Q: The target is AlpA, a phage transcriptional regulator from Desulfovibrio, or possibly one domain of it: MTTHEIMAIPPAIPLEGFVRTKQVLQMFPIGRTTLWRKIRAGKFPKPRKLGPKTSVWDVAELRALKDSIMREDGNEQF

The starting binder is a nanobody, numbered sequentially along its chain: QVQLQESGGGLVQAGSSLRLACAATGSDDLITRMGWYRQAPGKQRGMVAIISLFRSPRYADSVKGRFTISRDNAKNTVYLQMNSLKPEDTATYYCHAKRLIYYSGSPKFEDYWGQGTQVTVSS

In silico complex, binder last:
Amino acid sequence: MTTHEIMAIPPAIPLEGFVRTKQVLQMFPIGRTTLWRKIRAGKFPKPRKLGPKTSVWDVAELRALKDSIMREDGNEQF
Amino acid sequence: QVQLQESGGGLVQAGSSLRLACAATGSDDLITRMGWYRQAPGKQRGMVAIISLFRSPRYADSVKGRFTISRDNAKNTVYLQMNSLKPEDTATYYCHAKRLIYYSGSPKFEDYWGQGTQVTVSS
């Protein structure tokens, strides 16, 4: 059908730069409350705060972490 | 101190269902994989089901369609719903968790195991 030929919309996660909480949760599906608990406990990368309601993360740091987790998960045999 | 606490095992008749639970306590580390392994007497410990942060759940062929793994991220708890149980499912079931204990520089991961819960399926 002709309408399905429309180009797929690219993912919202950029290759470089900064992302906000919503994009972090798209990359790491752990829930918002869990994310902040882990950050407070020093168990997840801390954001840069640009204001009282604006937290941003370097996407390269988050991507490197995700890649490490996936590599470790992929190294195990069944 | 990190602990994995299994529950839900027991003795049931063939065709019955059981639900195992495993709660991870004592650490705020990111858990990147949780799962269930089982060991029957005289056999090697084998994977039953795993659930990973970034991959679809995986199952041993012998349990596909009968067992379902799920995770409650808010409670760091994994569940194994075991339906249509057979005598060959009889084993000690072990909870497993892989944790990211250090994420800067060279990330470090550790494996943690529960003490096991017995599941016995009589014919």

Where do they meet?

A: The site includes the target's basic Arg37, Lys38 and Lys43, a nonpolar surface around Phe28, Pro29, Leu65, Ile69 and Met70, and an acidic stretch with Glu72, Asp73 and Glu76 that ends at Phe78. All three binder CDR loops take part, with some framework. Every structure and outcome here is a computer prediction, not a measurement. Each variant is compared with its parent, the best design up to that point.

Q: What does R58E do in the binder's CDR2?

A: Predicted affinity falls. Arg58 rests against the target's Phe78, whereas glutamate finds no lasting partner. The binder's Arg33 and Arg55 also lose their salt bridges to the target's Asp73. A negative charge may be unwelcome so near the acidic stretch. The starting design remains the parent.

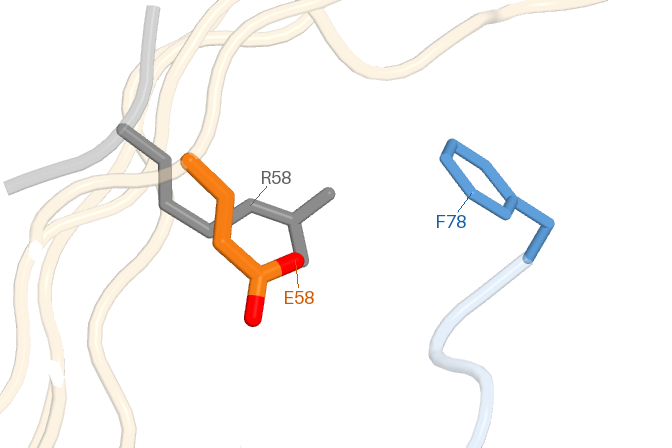
R58E beside the target's Phe78, with the old side chain gray, the new one orange and target residues blue. Only one of the repeated predictions is pictured each time, with dashes for its possible hydrogen bonds; only those that persist from model to model count as bonds in the text.

Q: And R55G, in the same loop?

A: Computed binding is about the same, so the parent stays. Arg55 forms a salt bridge with the target's Asp73 and a hydrogen bond to the Met70 backbone, and glycine gives up both. Those bonds may be worth little, as is common for polar contacts that compete with water.

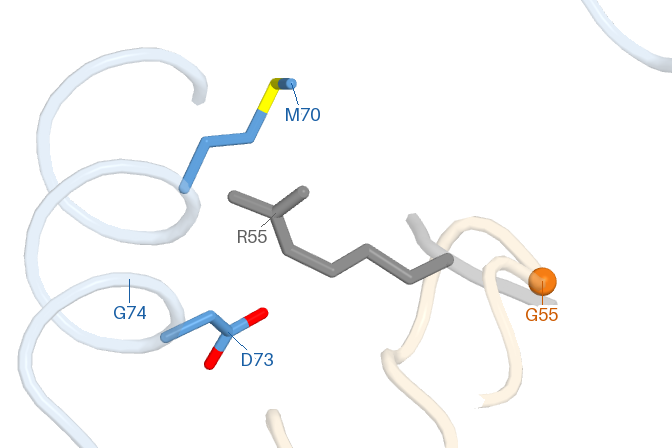
R55G with the target's Met70, Asp73 and Gly74.

Q: What about G105P and P107I together, in CDR3?

A: The pair is predicted to improve binding and becomes the parent. Position 105 has no stable target contact with either residue. Pro107 only grazes the target's Ser68, while isoleucine lies against both Ser68 and Leu65. A branched hydrocarbon plausibly suits that helix face, although this variant alone cannot divide the credit. The binder's Arg99 also ends up near the target's Lys43, a like charge.

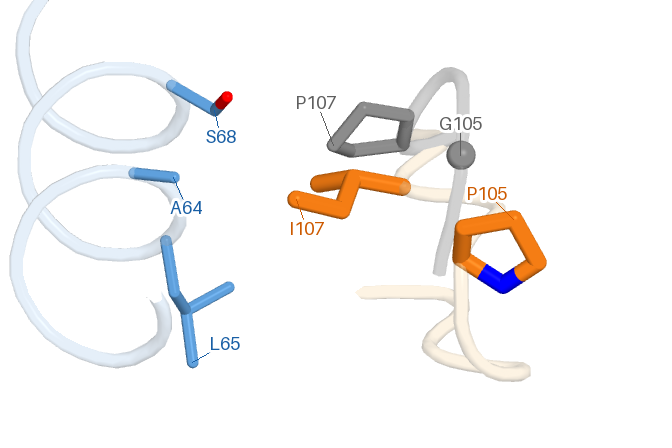
G105P and P107I with the target's Ala64, Leu65 and Ser68.

Q: How does K98R fare, also in CDR3?

A: Predicted affinity rises, and Arg98 is carried forward. Lysine forms salt bridges with the target's Glu72 and Glu76, whereas arginine hydrogen-bonds to the backbone of Glu72 and Asn75. The charge is unchanged, so the gain may come from arginine's broad guanidinium group, which can reach several carbonyls at once. It comes despite the binder's Arg33 losing its salt bridge to the target's Asp73.

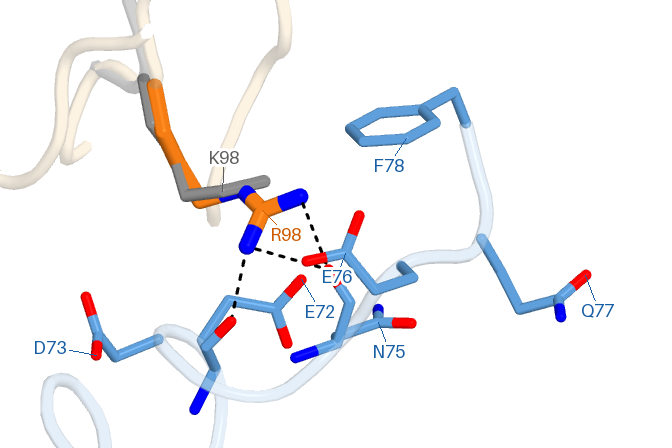
K98R with the target's Glu72, Asp73, Asn75 and Glu76.

Q: What happens with R99A next door?

A: Computed binding goes up, making this the new parent. Arg99 sits near the target's positive Lys43, and alanine makes no lasting contact. Relief of that repulsion is the likely reason, which shows how a substitution can count without forming a bond of its own.

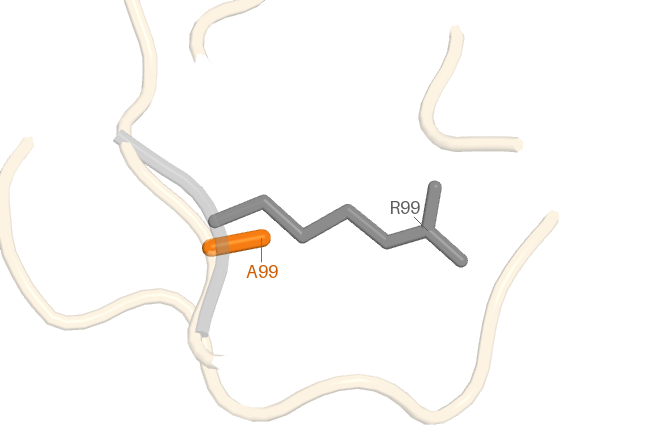
R99A, with no target residue near enough to be drawn.

Q: Back in CDR2, what does R55K do?

A: The prediction hardly moves, and Arg55 stays. Lysine retains the salt bridge to the target's Asp73 but lacks the hydrogen bond to the Met70 backbone. Together with the glycine result, this suggests a tolerant position.

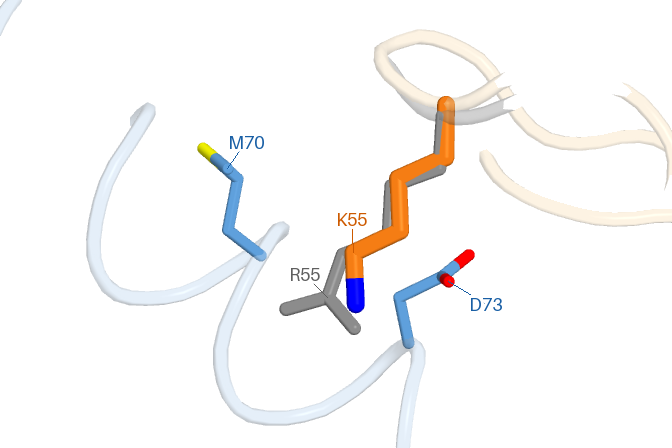
R55K with the target's Met70 and Asp73.

Q: And P105G, which restores the original glycine?

A: Predicted affinity is essentially unchanged, and the parent keeps its proline. Neither residue holds a contact with the target. Since the proline can go at no clear cost, the earlier gain from the CDR3 pair probably belongs to Ile107.

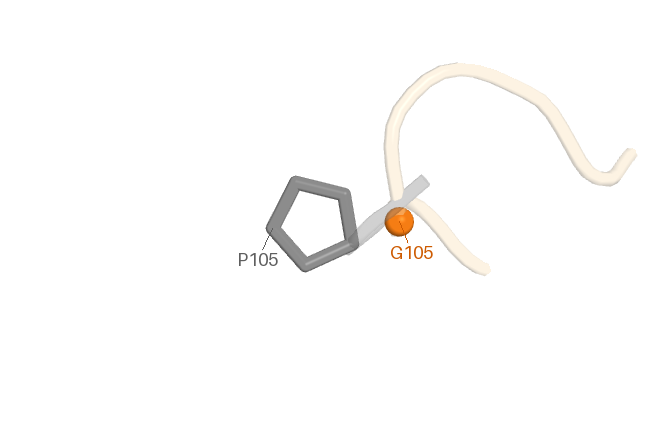
P105G, with no target residue within drawing range.

Q: What is the outcome of R98H?

A: It is expected to hurt, so Arg98 remains. Histidine still touches and hydrogen-bonds to the target's Glu72, but arginine's bonds to the Glu72 and Asn75 backbone are gone. The binder's Arg33 loses its own backbone bonds too. Shorter and mostly uncharged, histidine seems less able to hold this acidic stretch.

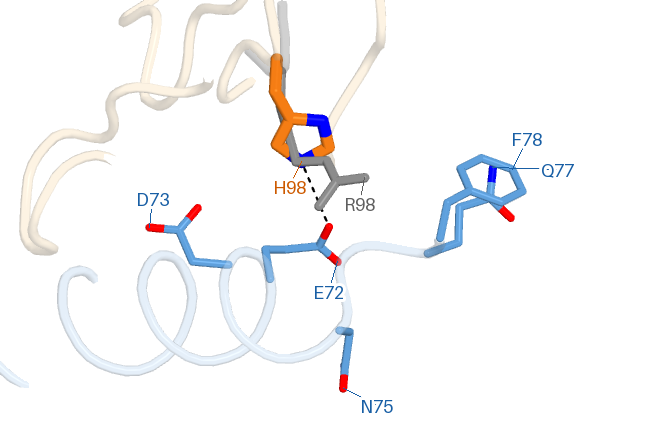
R98H with the target's Glu72, Asp73, Asn75 and Phe78.

Q: In CDR1, what about D29F?

A: Computed binding goes down sharply, and the substitution is dropped. Asp29 forms a salt bridge with the target's Lys43, and phenylalanine touches that lysine without pairing its charge. CDR3 shifts as well: the binder's Tyr102 leaves the target's Lys43, Phe44 and Pro45, and Tyr103 partly takes its place. Both the lost charge and that rearrangement may contribute.

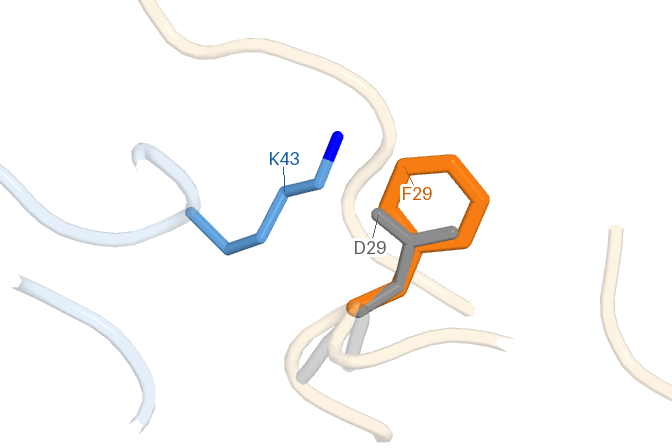
D29F beside the target's Lys43.

Q: What does Y102G do in CDR3?

A: By the model, this variant is far less likely to bind, and it is set aside. Tyr102 lies across the target's Lys43, Phe44 and Pro45 and hydrogen-bonds to Glu61, a setting suited to a flat ring with a polar tip. Glycine supplies none of that and may also loosen the loop.

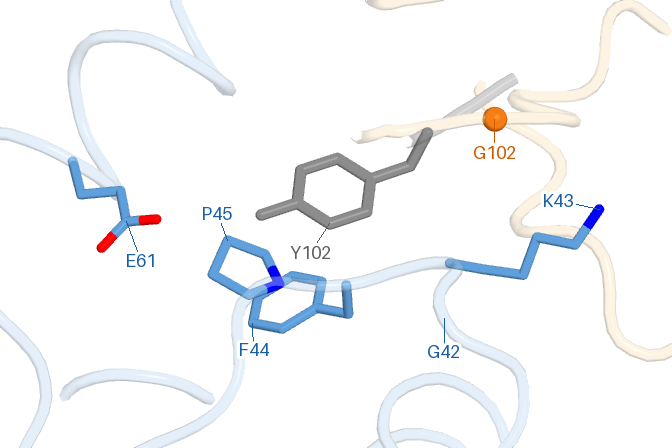
Y102G with the target's Lys43, Phe44, Pro45 and Glu61.

Q: And L30Y in CDR1?

A: Predicted affinity falls steeply, leaving the parent in place. Leu30 leans on the target's Lys38, while tyrosine also reaches Phe28, Ile30 and Phe44. However, the binder's Asp28, Asp29 and Leu53 lose their close fit with the target's Ala41, Lys43 and Pro29, respectively. The larger ring may gain its contacts by pushing its neighbors out of position.

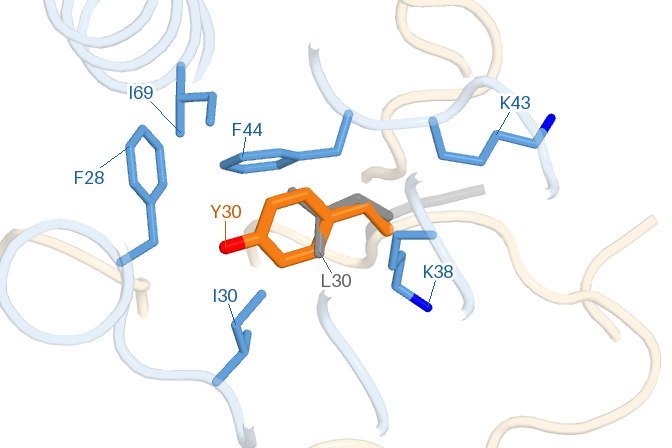
L30Y with the target's Phe28, Ile30, Lys38 and Phe44.

Q: What comes of S52N in CDR2 with D111S in CDR3?

A: The combination is predicted to impair binding and is not kept. Asn52 preserves serine's hydrogen bond to the target's Asp73, while Ser111 only brushes the Phe78 that aspartate rests against. The binder's Leu53 and Phe54 also slip from the target's Pro29 and Phe28. Crowding in CDR2 or weaker contact with Phe78 could be responsible, and the two cannot be separated here.

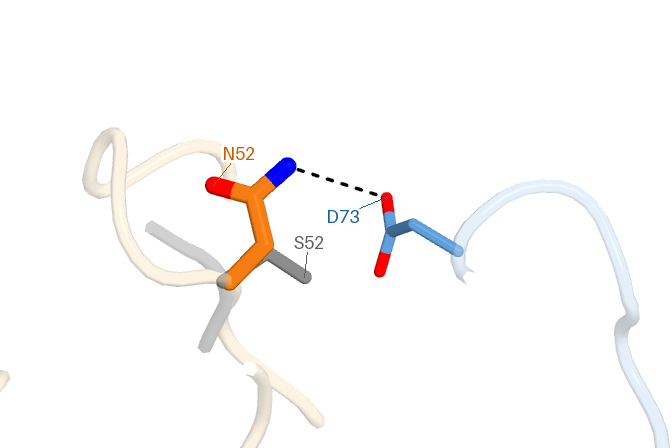
S52N beside the target's Asp73.

Q: And F54N in CDR2 with D111E?

A: Computed binding goes down, so the parent is unchanged. Phe54 nestles among the target's Phe28, Pro29, Lys66, Ile69 and Met70. Asparagine keeps only Lys66 and adds a hydrogen bond to the Met27 backbone. Glu111 still touches the target's Phe78 but brings its negative charge near Glu72. Lost nonpolar contact and added repulsion are both plausible costs.

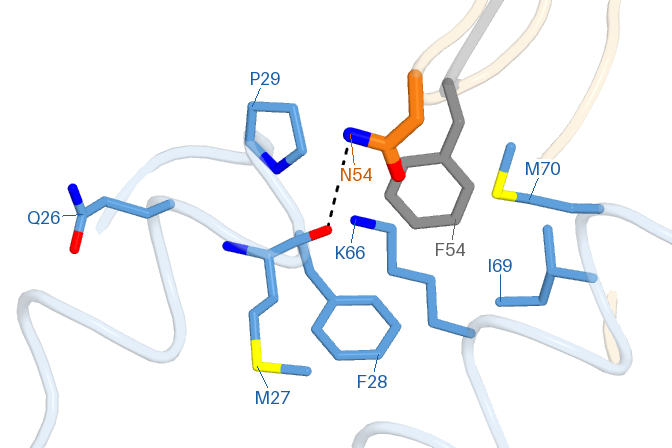
F54N with the target's Met27, Phe28, Pro29, Lys66, Ile69 and Met70.

Q: How does R33V fare in CDR1?

A: Predicted affinity drops a long way, and Arg33 stays. In the parent it hydrogen-bonds to the backbone of the target's Asp73 and Asn75 and forms a salt bridge with Glu76. Valine merely touches Asp73. The binder's Tyr37 and Arg58 also lose bonds to the target's Glu76 and Asp73, suggesting that Arg33 holds this stretch in place for other residues.

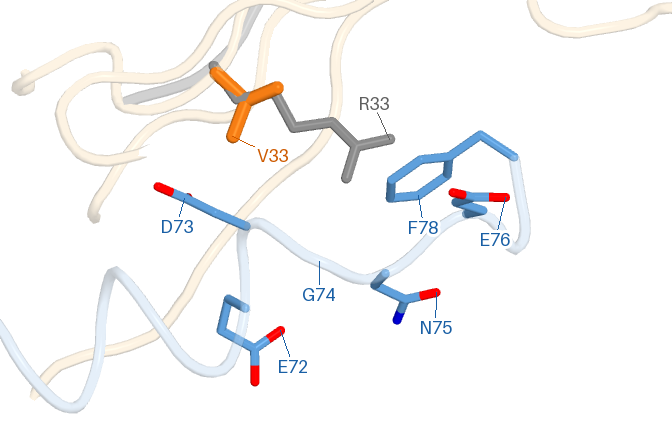
R33V with the target's Asp73, Asn75 and Glu76.

Q: What about Y102N?

A: It is expected to hurt badly and is not adopted. Asparagine can form hydrogen bonds, yet it neither reaches the target's Glu61 nor replaces the ring against Lys43, Phe44 and Pro45. With glycine faring similarly, tyrosine's size and reach appear to be what matter.

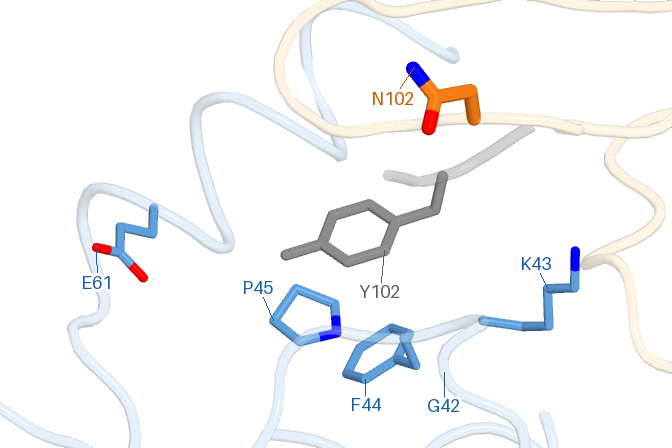
Y102N with the target's Lys43, Phe44, Pro45 and Glu61.

Q: What happens with D28Y in CDR1 plus R98N?

A: The model makes this variant much less likely to bind, so neither substitution carries forward. Tyr28 keeps aspartate's backbone hydrogen bond to the target's Lys38 and its contact with Ala41. Asn98 behaves like histidine, bonding to the target's Glu72 while the backbone bonds of both Arg98 and Arg33 disappear. That makes position 98 a suspect, but removing a negative charge near the target's basic residues could also matter.

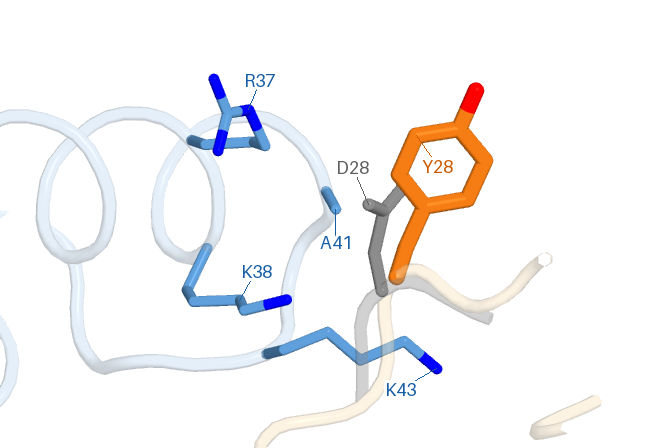
D28Y with the target's Arg37, Lys38, Ala41 and Lys43.

Q: And R55G combined with Y102D?

A: Computed binding goes down heavily, and the parent stands. Gly55 again gives up the target's Met70 and Asp73, and Asp102 makes none of tyrosine's contacts. The binder's Leu100 and Ile107 also come away from the target's Leu65. R55G alone changes little in the starting design, so losing Tyr102 is the likelier cause.

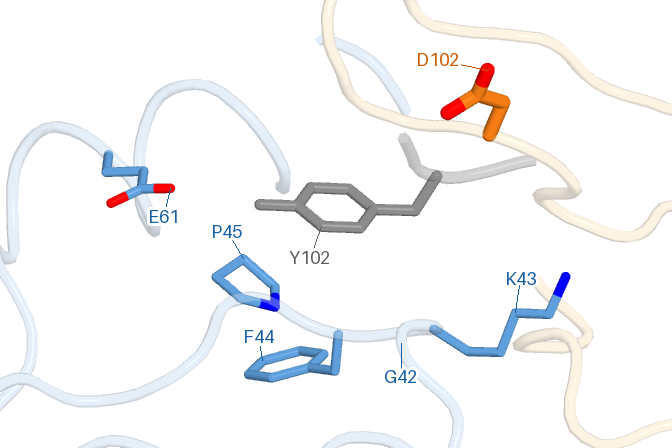
Y102D with the target's Lys43, Phe44, Pro45 and Glu61.

Q: What do D28S and L30T do together in CDR1?

A: They are predicted to impair binding and are left behind. Ser28 keeps the backbone hydrogen bond to the target's Lys38 but loses Ala41. Thr30 touches Lys38 as leucine does and adds a hydrogen bond to it. That bond may not repay the lost charge and nonpolar surface, though neither substitution can be singled out.

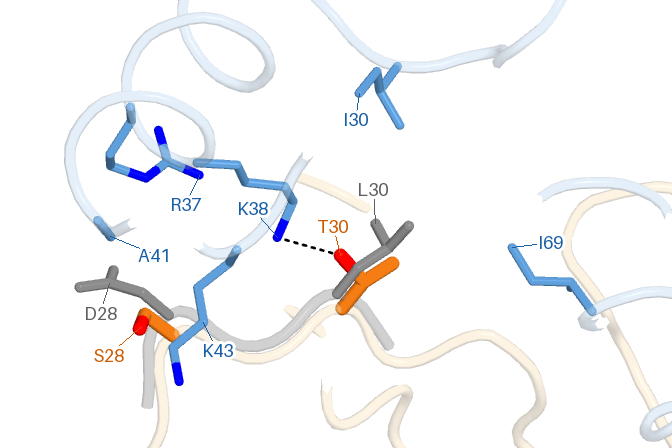
D28S and L30T with the target's Arg37, Lys38, Ala41 and Lys43.

Q: What is the result of F54L?

A: Predicted affinity holds roughly level, and the parent keeps Phe54. Leucine stays against the target's Ile69 and Met70 while giving up Phe28, Pro29 and Lys66. Nonpolar contact with that helix may be enough, which would also fit asparagine's poorer showing in its paired variant.

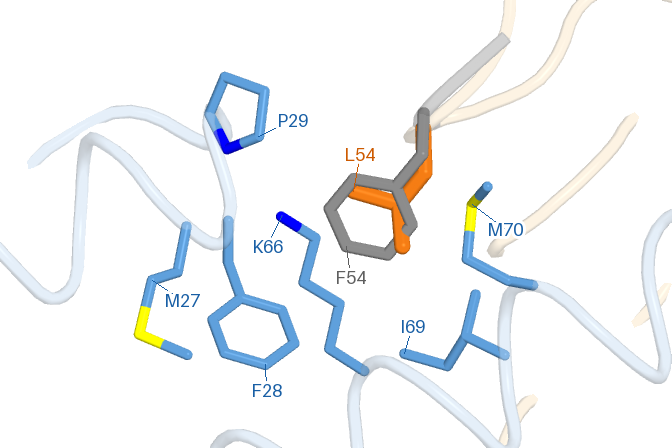
F54L with the target's Phe28, Pro29, Lys66, Ile69 and Met70.

Q: Which design is best overall?

A: It carries K98R, R99A, G105P and P107I, all in CDR3. Its predicted binding is far better than the starting design's, and the model is confident of its interface. Its sequence is: QVQLQESGGGLVQAGSSLRLACAATGSDDLITRMGWYRQAPGKQRGMVAIISLFRSPRYADSVKGRFTISRDNAKNTVYLQMNSLKPEDTATYYCHARALIYYSPSIKFEDYWGQGTQVTVSS

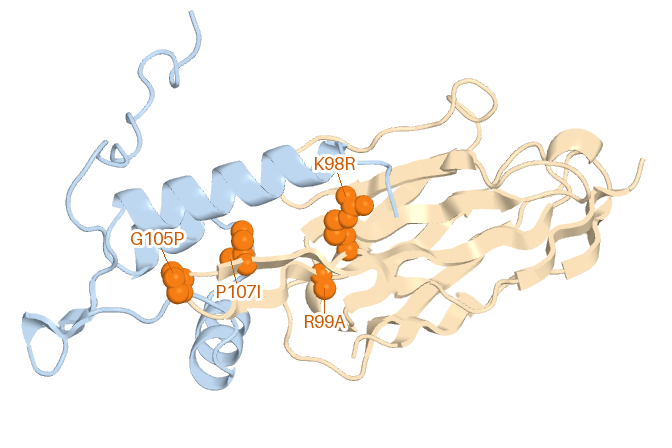
The whole final complex, with the target pale blue, the binder pale orange and side chains that differ from the start as orange spheres.

Q: So what does this target want from a binder?

A: The predictions favor arginines at binder positions 33 and 98, whose long side chains bond to the backbone of the target's acidic stretch. They favor tyrosine at 102, spanning the target's Lys43 to Pro45 and reaching Glu61, and aspartate at 29 to pair with Lys43. Nonpolar side chains suit the target's helix, with isoleucine at 107 against Leu65 and phenylalanine or leucine at 54 against Ile69 and Met70. Leucine is the preferred residue at 30, and alanine beats arginine at 99, while 55 and 105 tolerate the substitutions tried.

The predictions disfavor like charges close together, whether a positive side chain near the target's Lys43 or an acid at binder position 58 near the acidic stretch. They also weigh against shortening the side chains at 33, 98 or 102, and against bulky rings at 29 or 30, even where a ring adds contacts.